# Fitting a helical minibinder to a TerB family protein

A methionine at the end of a helix offers a greasy, flexible handhold on today's target, a tellurite resistance TerB family protein from the Vibrio harveyi group. The surrounding site mixes nonpolar patches with acidic side chains, and the binder is an 83-residue miniprotein with four helices.

Target sequence: AKADGHVDQHEMARIEQALTEMGADDHVRQLVHQELHKPLDPAEIARLATSPQQASEIYLASLIVADEQNFMEKAYLQELAKQLNLSPEVTYQLEAQLQ

Starting binder: MSRKEIIELYKKLKKMSPEEVKKEARKLMEELKSSSSSDSLIILALRIGIALKKLLKFPSESSIIIAHRIVSVFIRAYKQKKQ

Modelled complex:
Amino acid sequence: AKADGHVDQHEMARIEQALTEMGADDHVRQLVHQELHKPLDPAEIARLATSPQQASEIYLASLIVADEQNFMEKAYLQELAKQLNLSPEVTYQLEAQLQ
Amino acid sequence: MSRKEIIELYKKLKKMSPEEVKKEARKLMEELKSSSSSDSLIILALRIGIALKKLLKFPSESSIIIAHRIVSVFIRAYKQKKQ
């Protein structure tokens, strides 16, 4: 299986169309092209958190997005939790809320 | 926004038709465009990511990558656009 996170041209077009239908600006759509070609760094996302509450919210939303957690997504989520400074007890509790 | 609200949004989106999800996503986008706080901007962007996952049914290996790249896009577009 291919789990490299590559976004092909077909997926890119679907994302752009959906964002346009949601009312995204042309500037946003151009940035989507730039960003979706980049490798993903969980530390980049983790640095956006400004509070422990927001760190938990970021992690929970990420769990929801990855509801079919393959090996790569599990590894990504583990690193994200580490970078967010979330303890295993907290991540366990957040994961339990979705089950 | 609380963790409870994120879970409630997810459960709500699971029940919606694609047209209803699009309407909810447009509402989230308008809130994001009008947001003056970086805290609300990040959470709104993640909520839009959840809606996009529902609408587009990303391959599972792409789901987090796409959603988090979209979060980065919104942060670049709106948080750092100051004159």

Every structure and effect here is computed, and none has been confirmed by experiment. Each variant is built on and compared with the reference, the best design so far. Substitutions are always in the binder.

## The methionine patch and the first helix

What does M to A at position 29 do to affinity? Predicted affinity drops sharply. In the reference, this methionine reaches from the binder's second helix to target M22 and A24. With alanine there is no reliable model of the complex, so the new contacts are unknown, though a lone methyl group is probably too short to cover the patch.

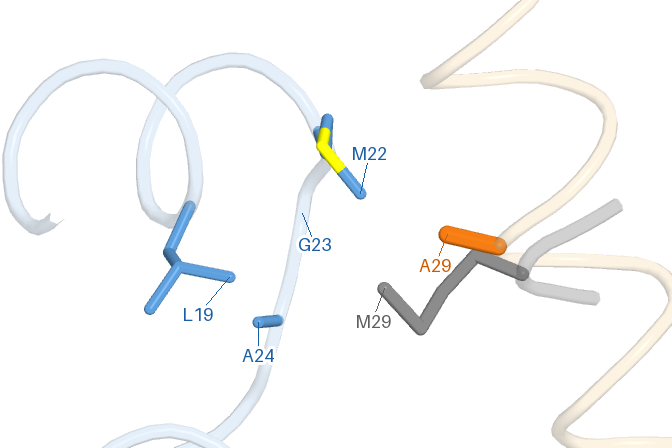
M to A at position 29 beside target L19, M22, G23 and A24, with the old side chain in gray, the new one in orange and target residues in blue. Each close-up shows one of several predicted models, with close polar atoms joined by dashes; the text goes by what most predictions agree on, which may be fewer bonds.

Would you expect R to P at position 3 to destabilise the complex? Yes, it is likely destabilised. The arginine, in the first helix, lies against target L60 and L94, while proline keeps only L94. Proline may also disturb the start of the helix. Farther away, binder R69 trades its salt bridges to target E35 and E44 for hydrogen bonds to the target backbone.

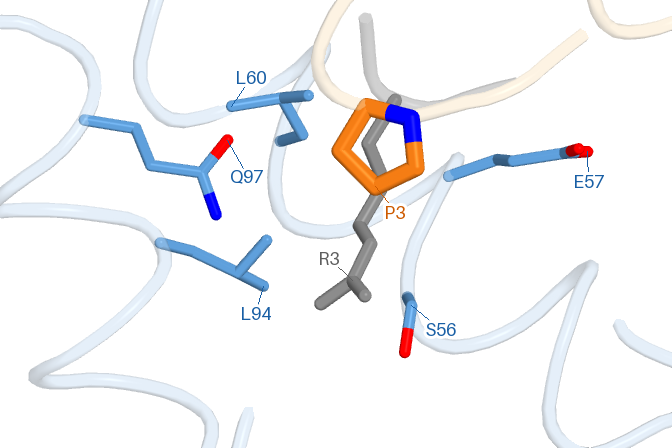
R to P at position 3, with target E57, L60 and L94.

Does A to L at position 25 make a stronger or weaker binder? Stronger, by prediction, and this variant becomes the reference. Both side chains touch target M22 from the second helix, but leucine plausibly buries more of it. The gain comes even though binder K22 loses its salt bridge to target E21, and binder M29 and L52 slip off M22.

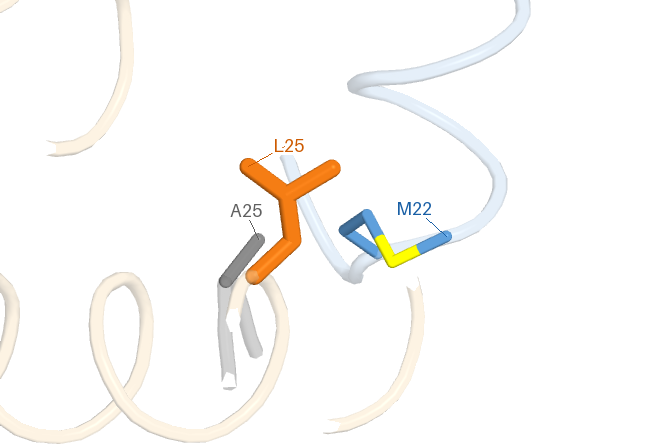
A to L at position 25, next to target M22.

## Nonpolar contacts along the helices

How does predicted affinity change with I to M at position 65? It holds steady, so isoleucine stays. This fourth-helix residue rests against target G5, V7 and L40. Methionine keeps those neighbours and adds H6, but the extra reach brings no evident benefit.

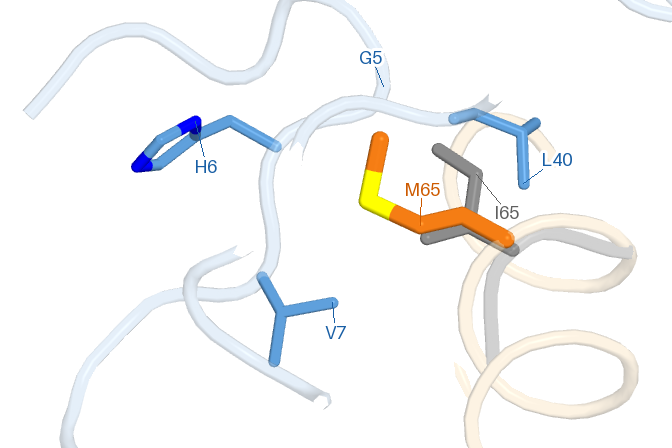
I to M at position 65, among target G5, H6, V7 and L40.

Is it harmful or helpful to combine L to I at position 25, R to A at position 26 and V to F at position 73? Very harmful, in the model. Isoleucine still meets target M22, but alanine gives up the arginine's contact with it. On the fourth helix, phenylalanine adds target V28 to valine's neighbours L31, V32 and E35. Either an uncovered methionine or a crowding ring could be responsible, and this variant cannot separate the three changes.

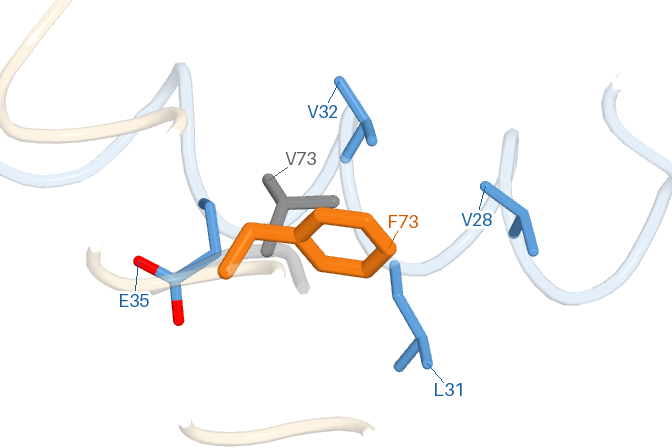
V to F at position 73, facing target V28, L31, V32 and E35.

Is I to V at position 50 an improvement on the reference? No, it is a predicted step backward. Isoleucine, in the third helix, sits against target A61 and I64, whereas valine touches V65 instead. The first helix also loses contacts with target E57, L60 and A61, while gaining others. One missing carbon seems enough to alter how the helices settle.

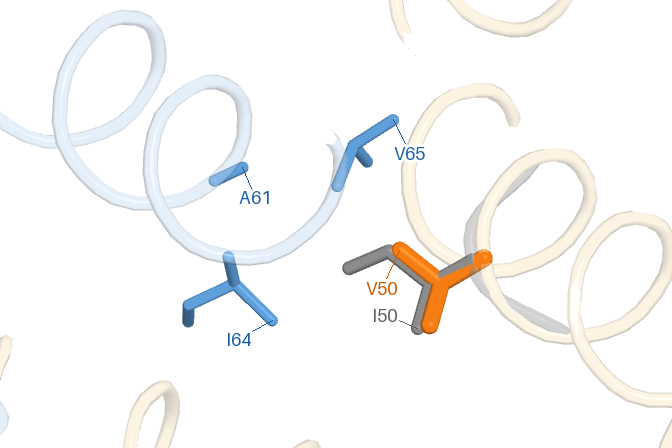
I to V at position 50, near target A61, I64 and V65.

## Position 3 and the region around the loop

What is the effect of R to E at position 3, L to N at position 46 and F to M at position 58? Computed affinity decreases greatly. Of the arginine's target neighbours E57, L60 and L94, glutamate retains only L60, and it brings a negative charge near E57. Asparagine, in the third helix, keeps target A61 but loses I58. In the loop that follows, methionine only grazes target R14 and I15, where phenylalanine sat firmly on I15. Each substitution thins a nonpolar contact, so all may contribute.

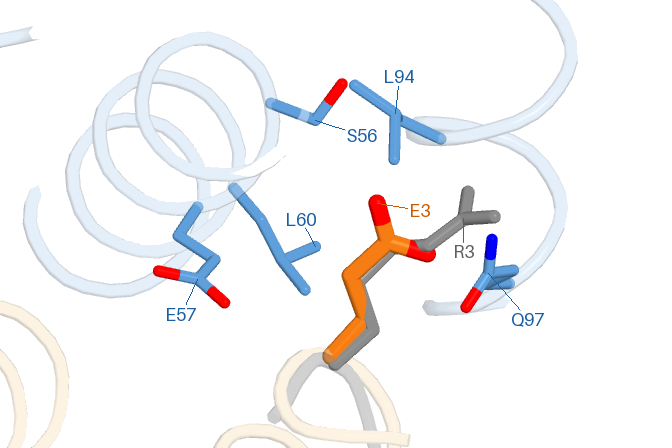
R to E at position 3, with target E57, L60 and L94.

Should R to K at position 3, L to E at position 25 and S to A at position 60 destabilise the complex? Yes, the prediction is much worse, with no trustworthy binding arrangement. In the reference, the arginine lies on the target's L60 patch, the leucine covers M22, and the serine only brushes E68 and E73. Placing a charge against M22 is a plausible cost, though nothing isolates it.

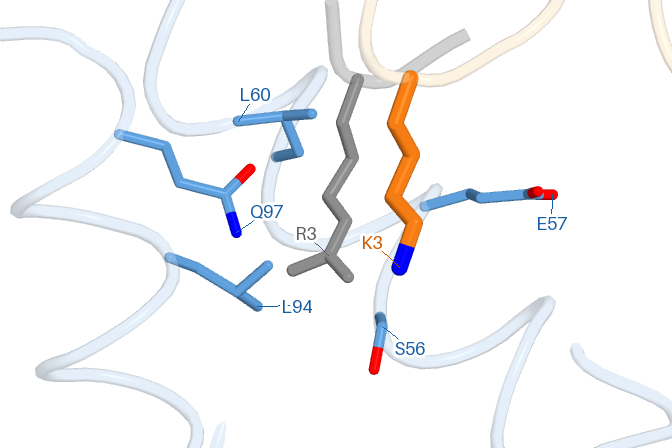
R to K at position 3, beside target E57, L60 and L94.

Is the binder stronger or weaker with F to L at position 58, S to A at position 62 and F to V at position 74? It is predicted to be weaker. Leucine loses target I15 and hardly reaches R14, while valine, in the fourth helix, loses target L19 and finds no lasting partner. Position 62 stays marginal near target E11. Shrinking the two aromatic side chains is the likeliest explanation.

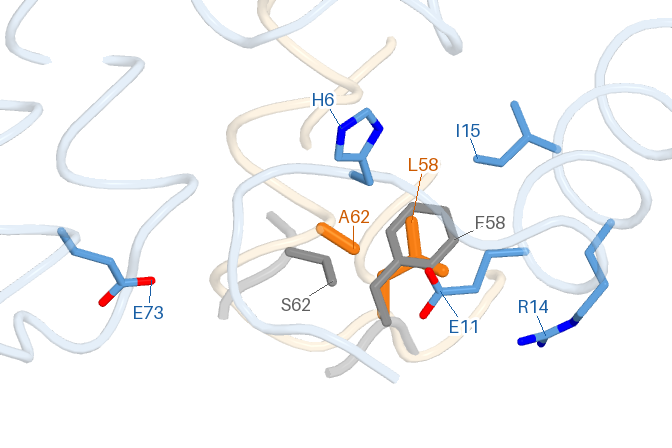
F to L at position 58 and S to A at position 62, near target H6, E11, R14 and I15.

## Around target V7, I64 and V65

What happens to predicted affinity with I to V at position 65? It stays level, and the reference stands. Valine keeps target V7 and L40 but lets go of G5, and binder F74 drifts off target L19. Together with the methionine variant, this suggests that position 65 accepts nonpolar side chains of several sizes.

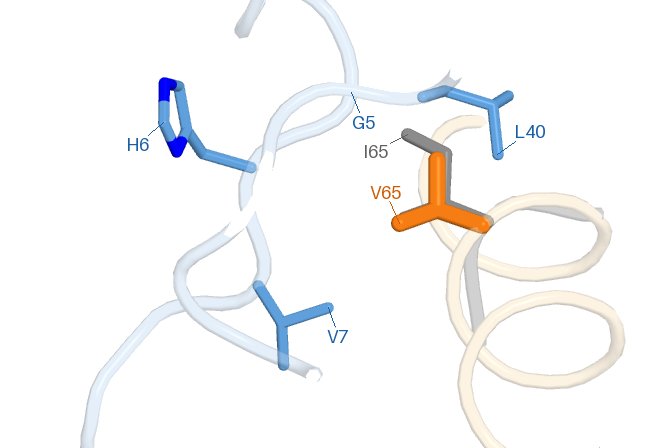
I to V at position 65, among target G5, V7 and L40.

Does Y to W at position 10 help or harm the complex? Neither, as modelled, so tyrosine remains. Both rings lie against target I64 from the first helix. Tryptophan also reaches L98 at the target's C-terminus, which may be too peripheral to matter.

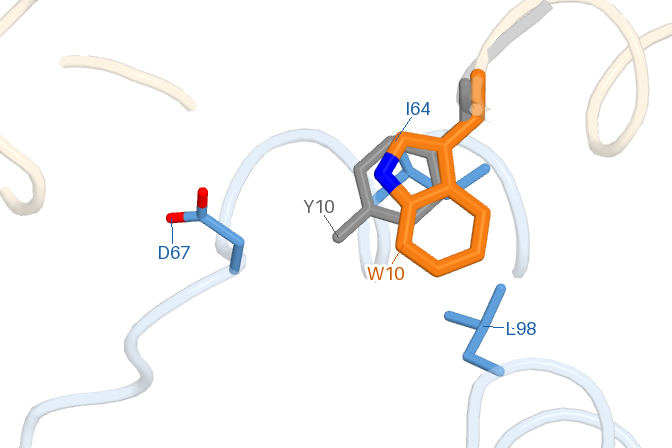
Y to W at position 10, with target I64 and L98.

Do L to S at position 25, E to D at position 61 and S to F at position 63 improve on the reference? No, the prediction is on par, and none is kept. Serine still touches target M22. At the start of the fourth helix, aspartate settles against target N70, which glutamate only skimmed, and phenylalanine takes over serine's contact with V65. Binder M29 returns to target M22 and binder K22 regains its salt bridge to E21, perhaps offsetting the loss of leucine.

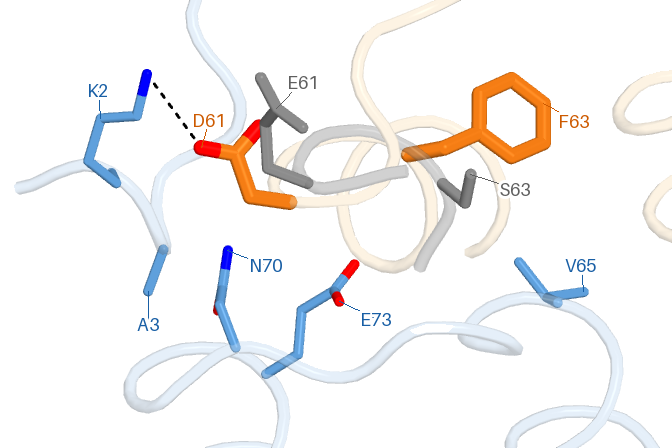
E to D at position 61 and S to F at position 63, near target V65, N70 and E73.

## Around target L60 and M22

How do R to V at position 3, R to I at position 26 and S to K at position 72 affect affinity? Predicted affinity increases, and all three enter the reference. Valine keeps target L60 and L94, exchanging E57 for S56, and isoleucine offers target M22 a wholly nonpolar neighbour. On the fourth helix, serine touched target E35 and hydrogen-bonded to E44. Lysine instead lays its chain along L40 and I45 and forms a salt bridge with E44. Each change makes chemical sense, but the credit belongs to the set.

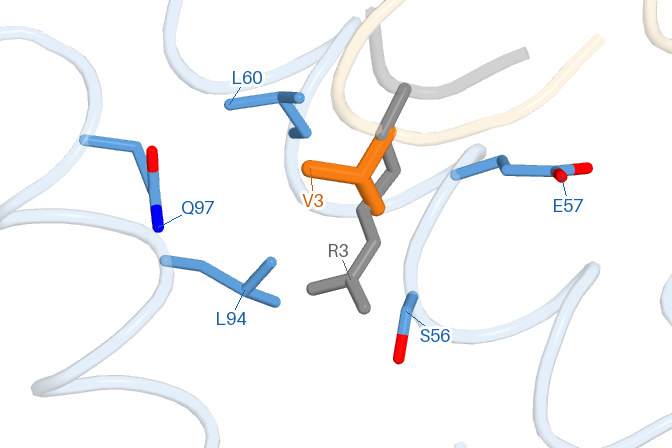
R to V at position 3, with target S56, E57, L60 and L94.

Would M to K at position 29 destabilise the complex? Yes, the model suggests so. Lysine keeps target M22, but loses A24 and hydrogen-bonds to the backbone of G23, a bond that binder K33 now gives up. Since alanine also fared poorly here, the position appears to favor a side chain that is both long and uncharged.

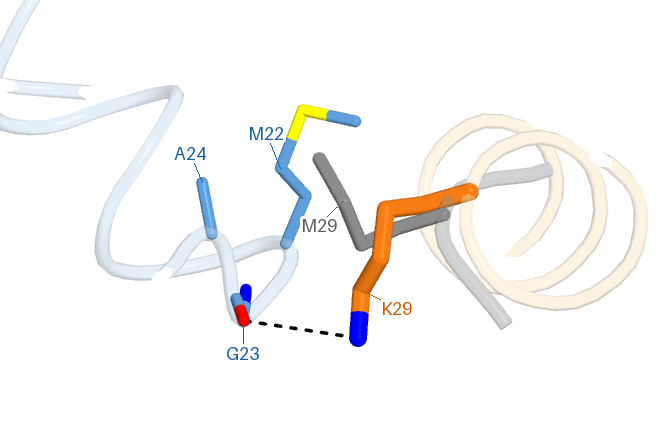
M to K at position 29, beside target M22, G23 and A24.

Does L to Y at position 55 give a stronger or weaker binder? Neither: it is predicted to match the reference, which is retained. This third-helix leucine scarcely reaches target A18, while tyrosine rests on it and hydrogen-bonds to E21. However, binder I26 loses target M22, M29 loses A24 and V3 loses L94, so gains and losses may cancel.

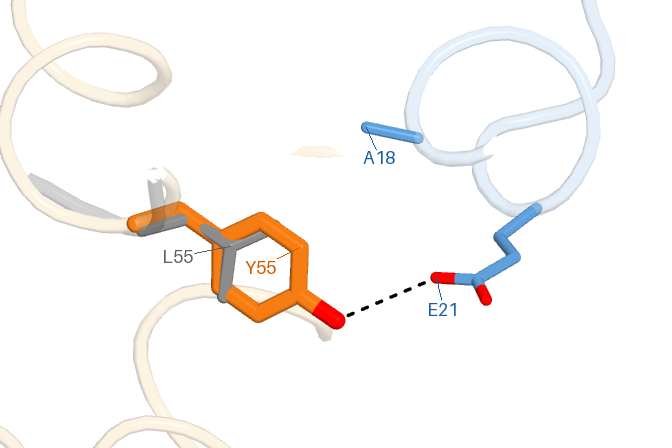
L to Y at position 55, facing target A18 and E21.

## The fourth helix and the acidic surfaces

How does predicted affinity respond to I to L at position 43, K to V at position 72 and I to F at position 75? It falls. Leucine, in the third helix, loses isoleucine's contact with target E57. Valine touches only target E35, giving up L40, I45 and the E44 salt bridge, while position 75 stays against target L48. The result fits a useful role for the lysine without proving it.

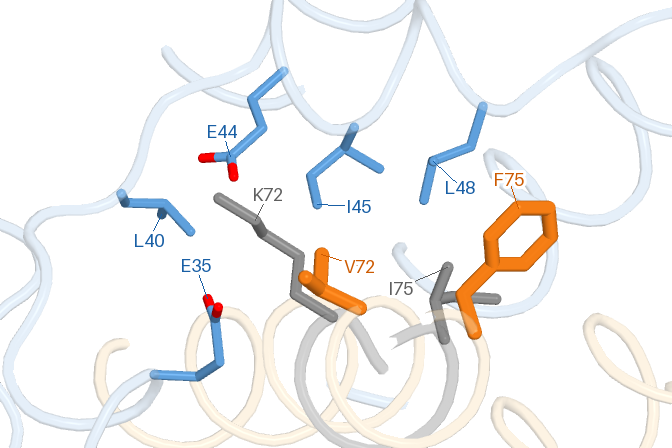
K to V at position 72 and I to F at position 75, with target E35, L40, E44, I45 and L48.

Is E to D at position 61 harmful or helpful by itself? It is roughly neutral in the prediction, so glutamate stays. Both acids make only glancing contact with target N70 and E73, so shortening the side chain probably changes little.

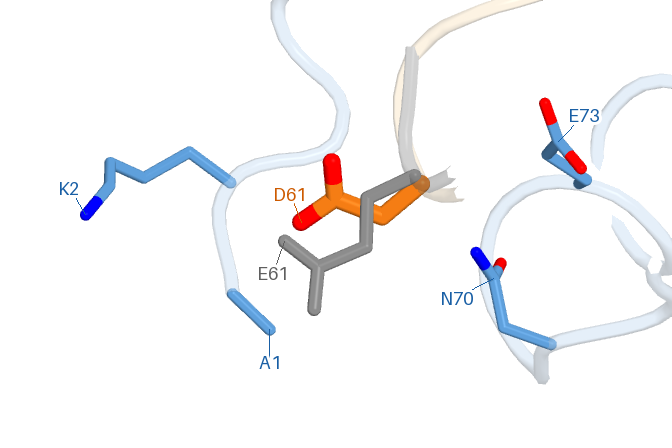
E to D at position 61, near target N70 and E73.

Is R to A at position 69 an improvement? Yes, a large predicted one, and the variant becomes the reference. The arginine hydrogen-bonds to the backbone of target E35 and K38 and leans on L36 and L40. Alanine simply sits against E35 and L36. The lost bonds do not explain the gain, but removing a bulky, charged group near target K38 may let the fourth helix seat more comfortably.

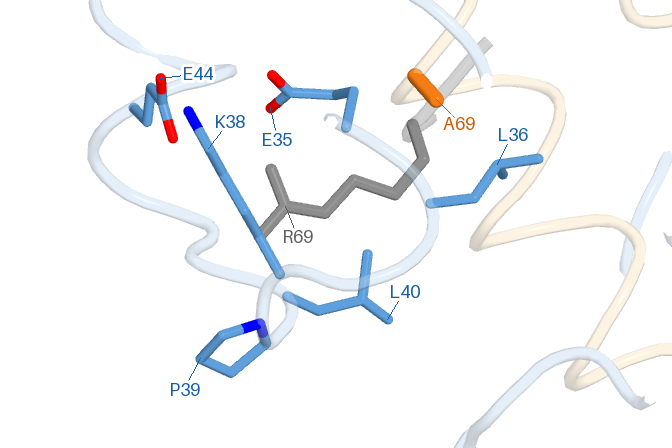
R to A at position 69, with target E35, L36, K38 and L40.

What do L to R at position 46, I to R at position 50 and S to D at position 60 do to affinity? Predicted affinity plunges, and no dependable complex emerges. In the reference, the leucine and isoleucine cover target E57, I58, A61 and I64, a largely nonpolar stretch ill suited to arginines. The serine now hydrogen-bonds to target D67 and the backbone of D67 and E68, where aspartate would face like charges. Any of the three could be disruptive.

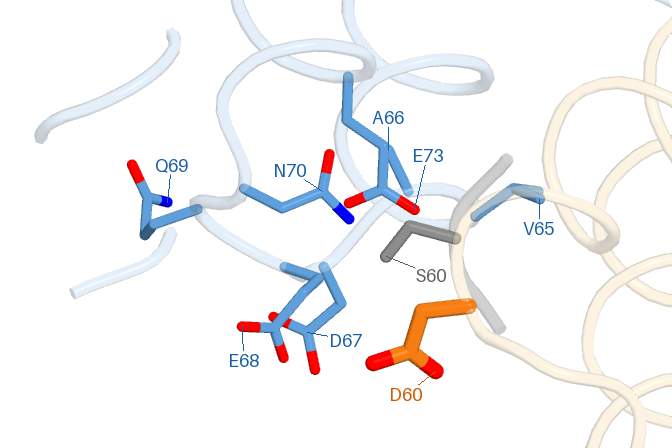
S to D at position 60, beside target A66, D67, E68 and E73.

## What this target wants

The best design carries V3, L25, I26, A69 and K72. It is predicted to bind far better than the starting design, with a confidently modelled interface.

Final binder: MSVKEIIELYKKLKKMSPEEVKKELIKLMEELKSSSSSDSLIILALRIGIALKKLLKFPSESSIIIAHAIVKVFIRAYKQKKQ

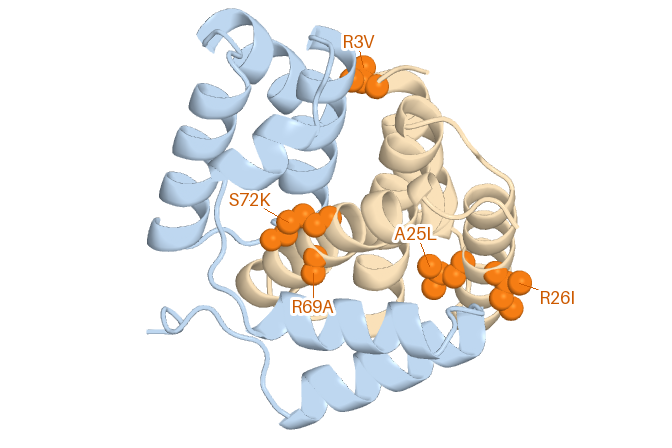
The final complex, with the target in pale blue, the binder in pale orange and side chains that differ from the start as orange spheres.

The predictions favor nonpolar cover for target M22, especially methionine at binder position 29 and leucine at 25, although serine at 25 is tolerated alongside other changes. They also favor isoleucine at 50 against target A61 and I64. Evidence from combined substitutions supports valine at 3, isoleucine at 26, leucine at 46 and phenylalanine at 58 and 74.

On the fourth helix, the models prefer small alanine to arginine at 69 and appear to welcome lysine at 72, within reach of target E35 and E44. Positions 10, 55, 61 and 65 tolerate the alternatives tried. The predictions argue against proline at 3, shorter side chains at 29 and 50, and new charges on the nonpolar patches. An added contact or hydrogen bond is, on its own, a poor guide to predicted affinity here.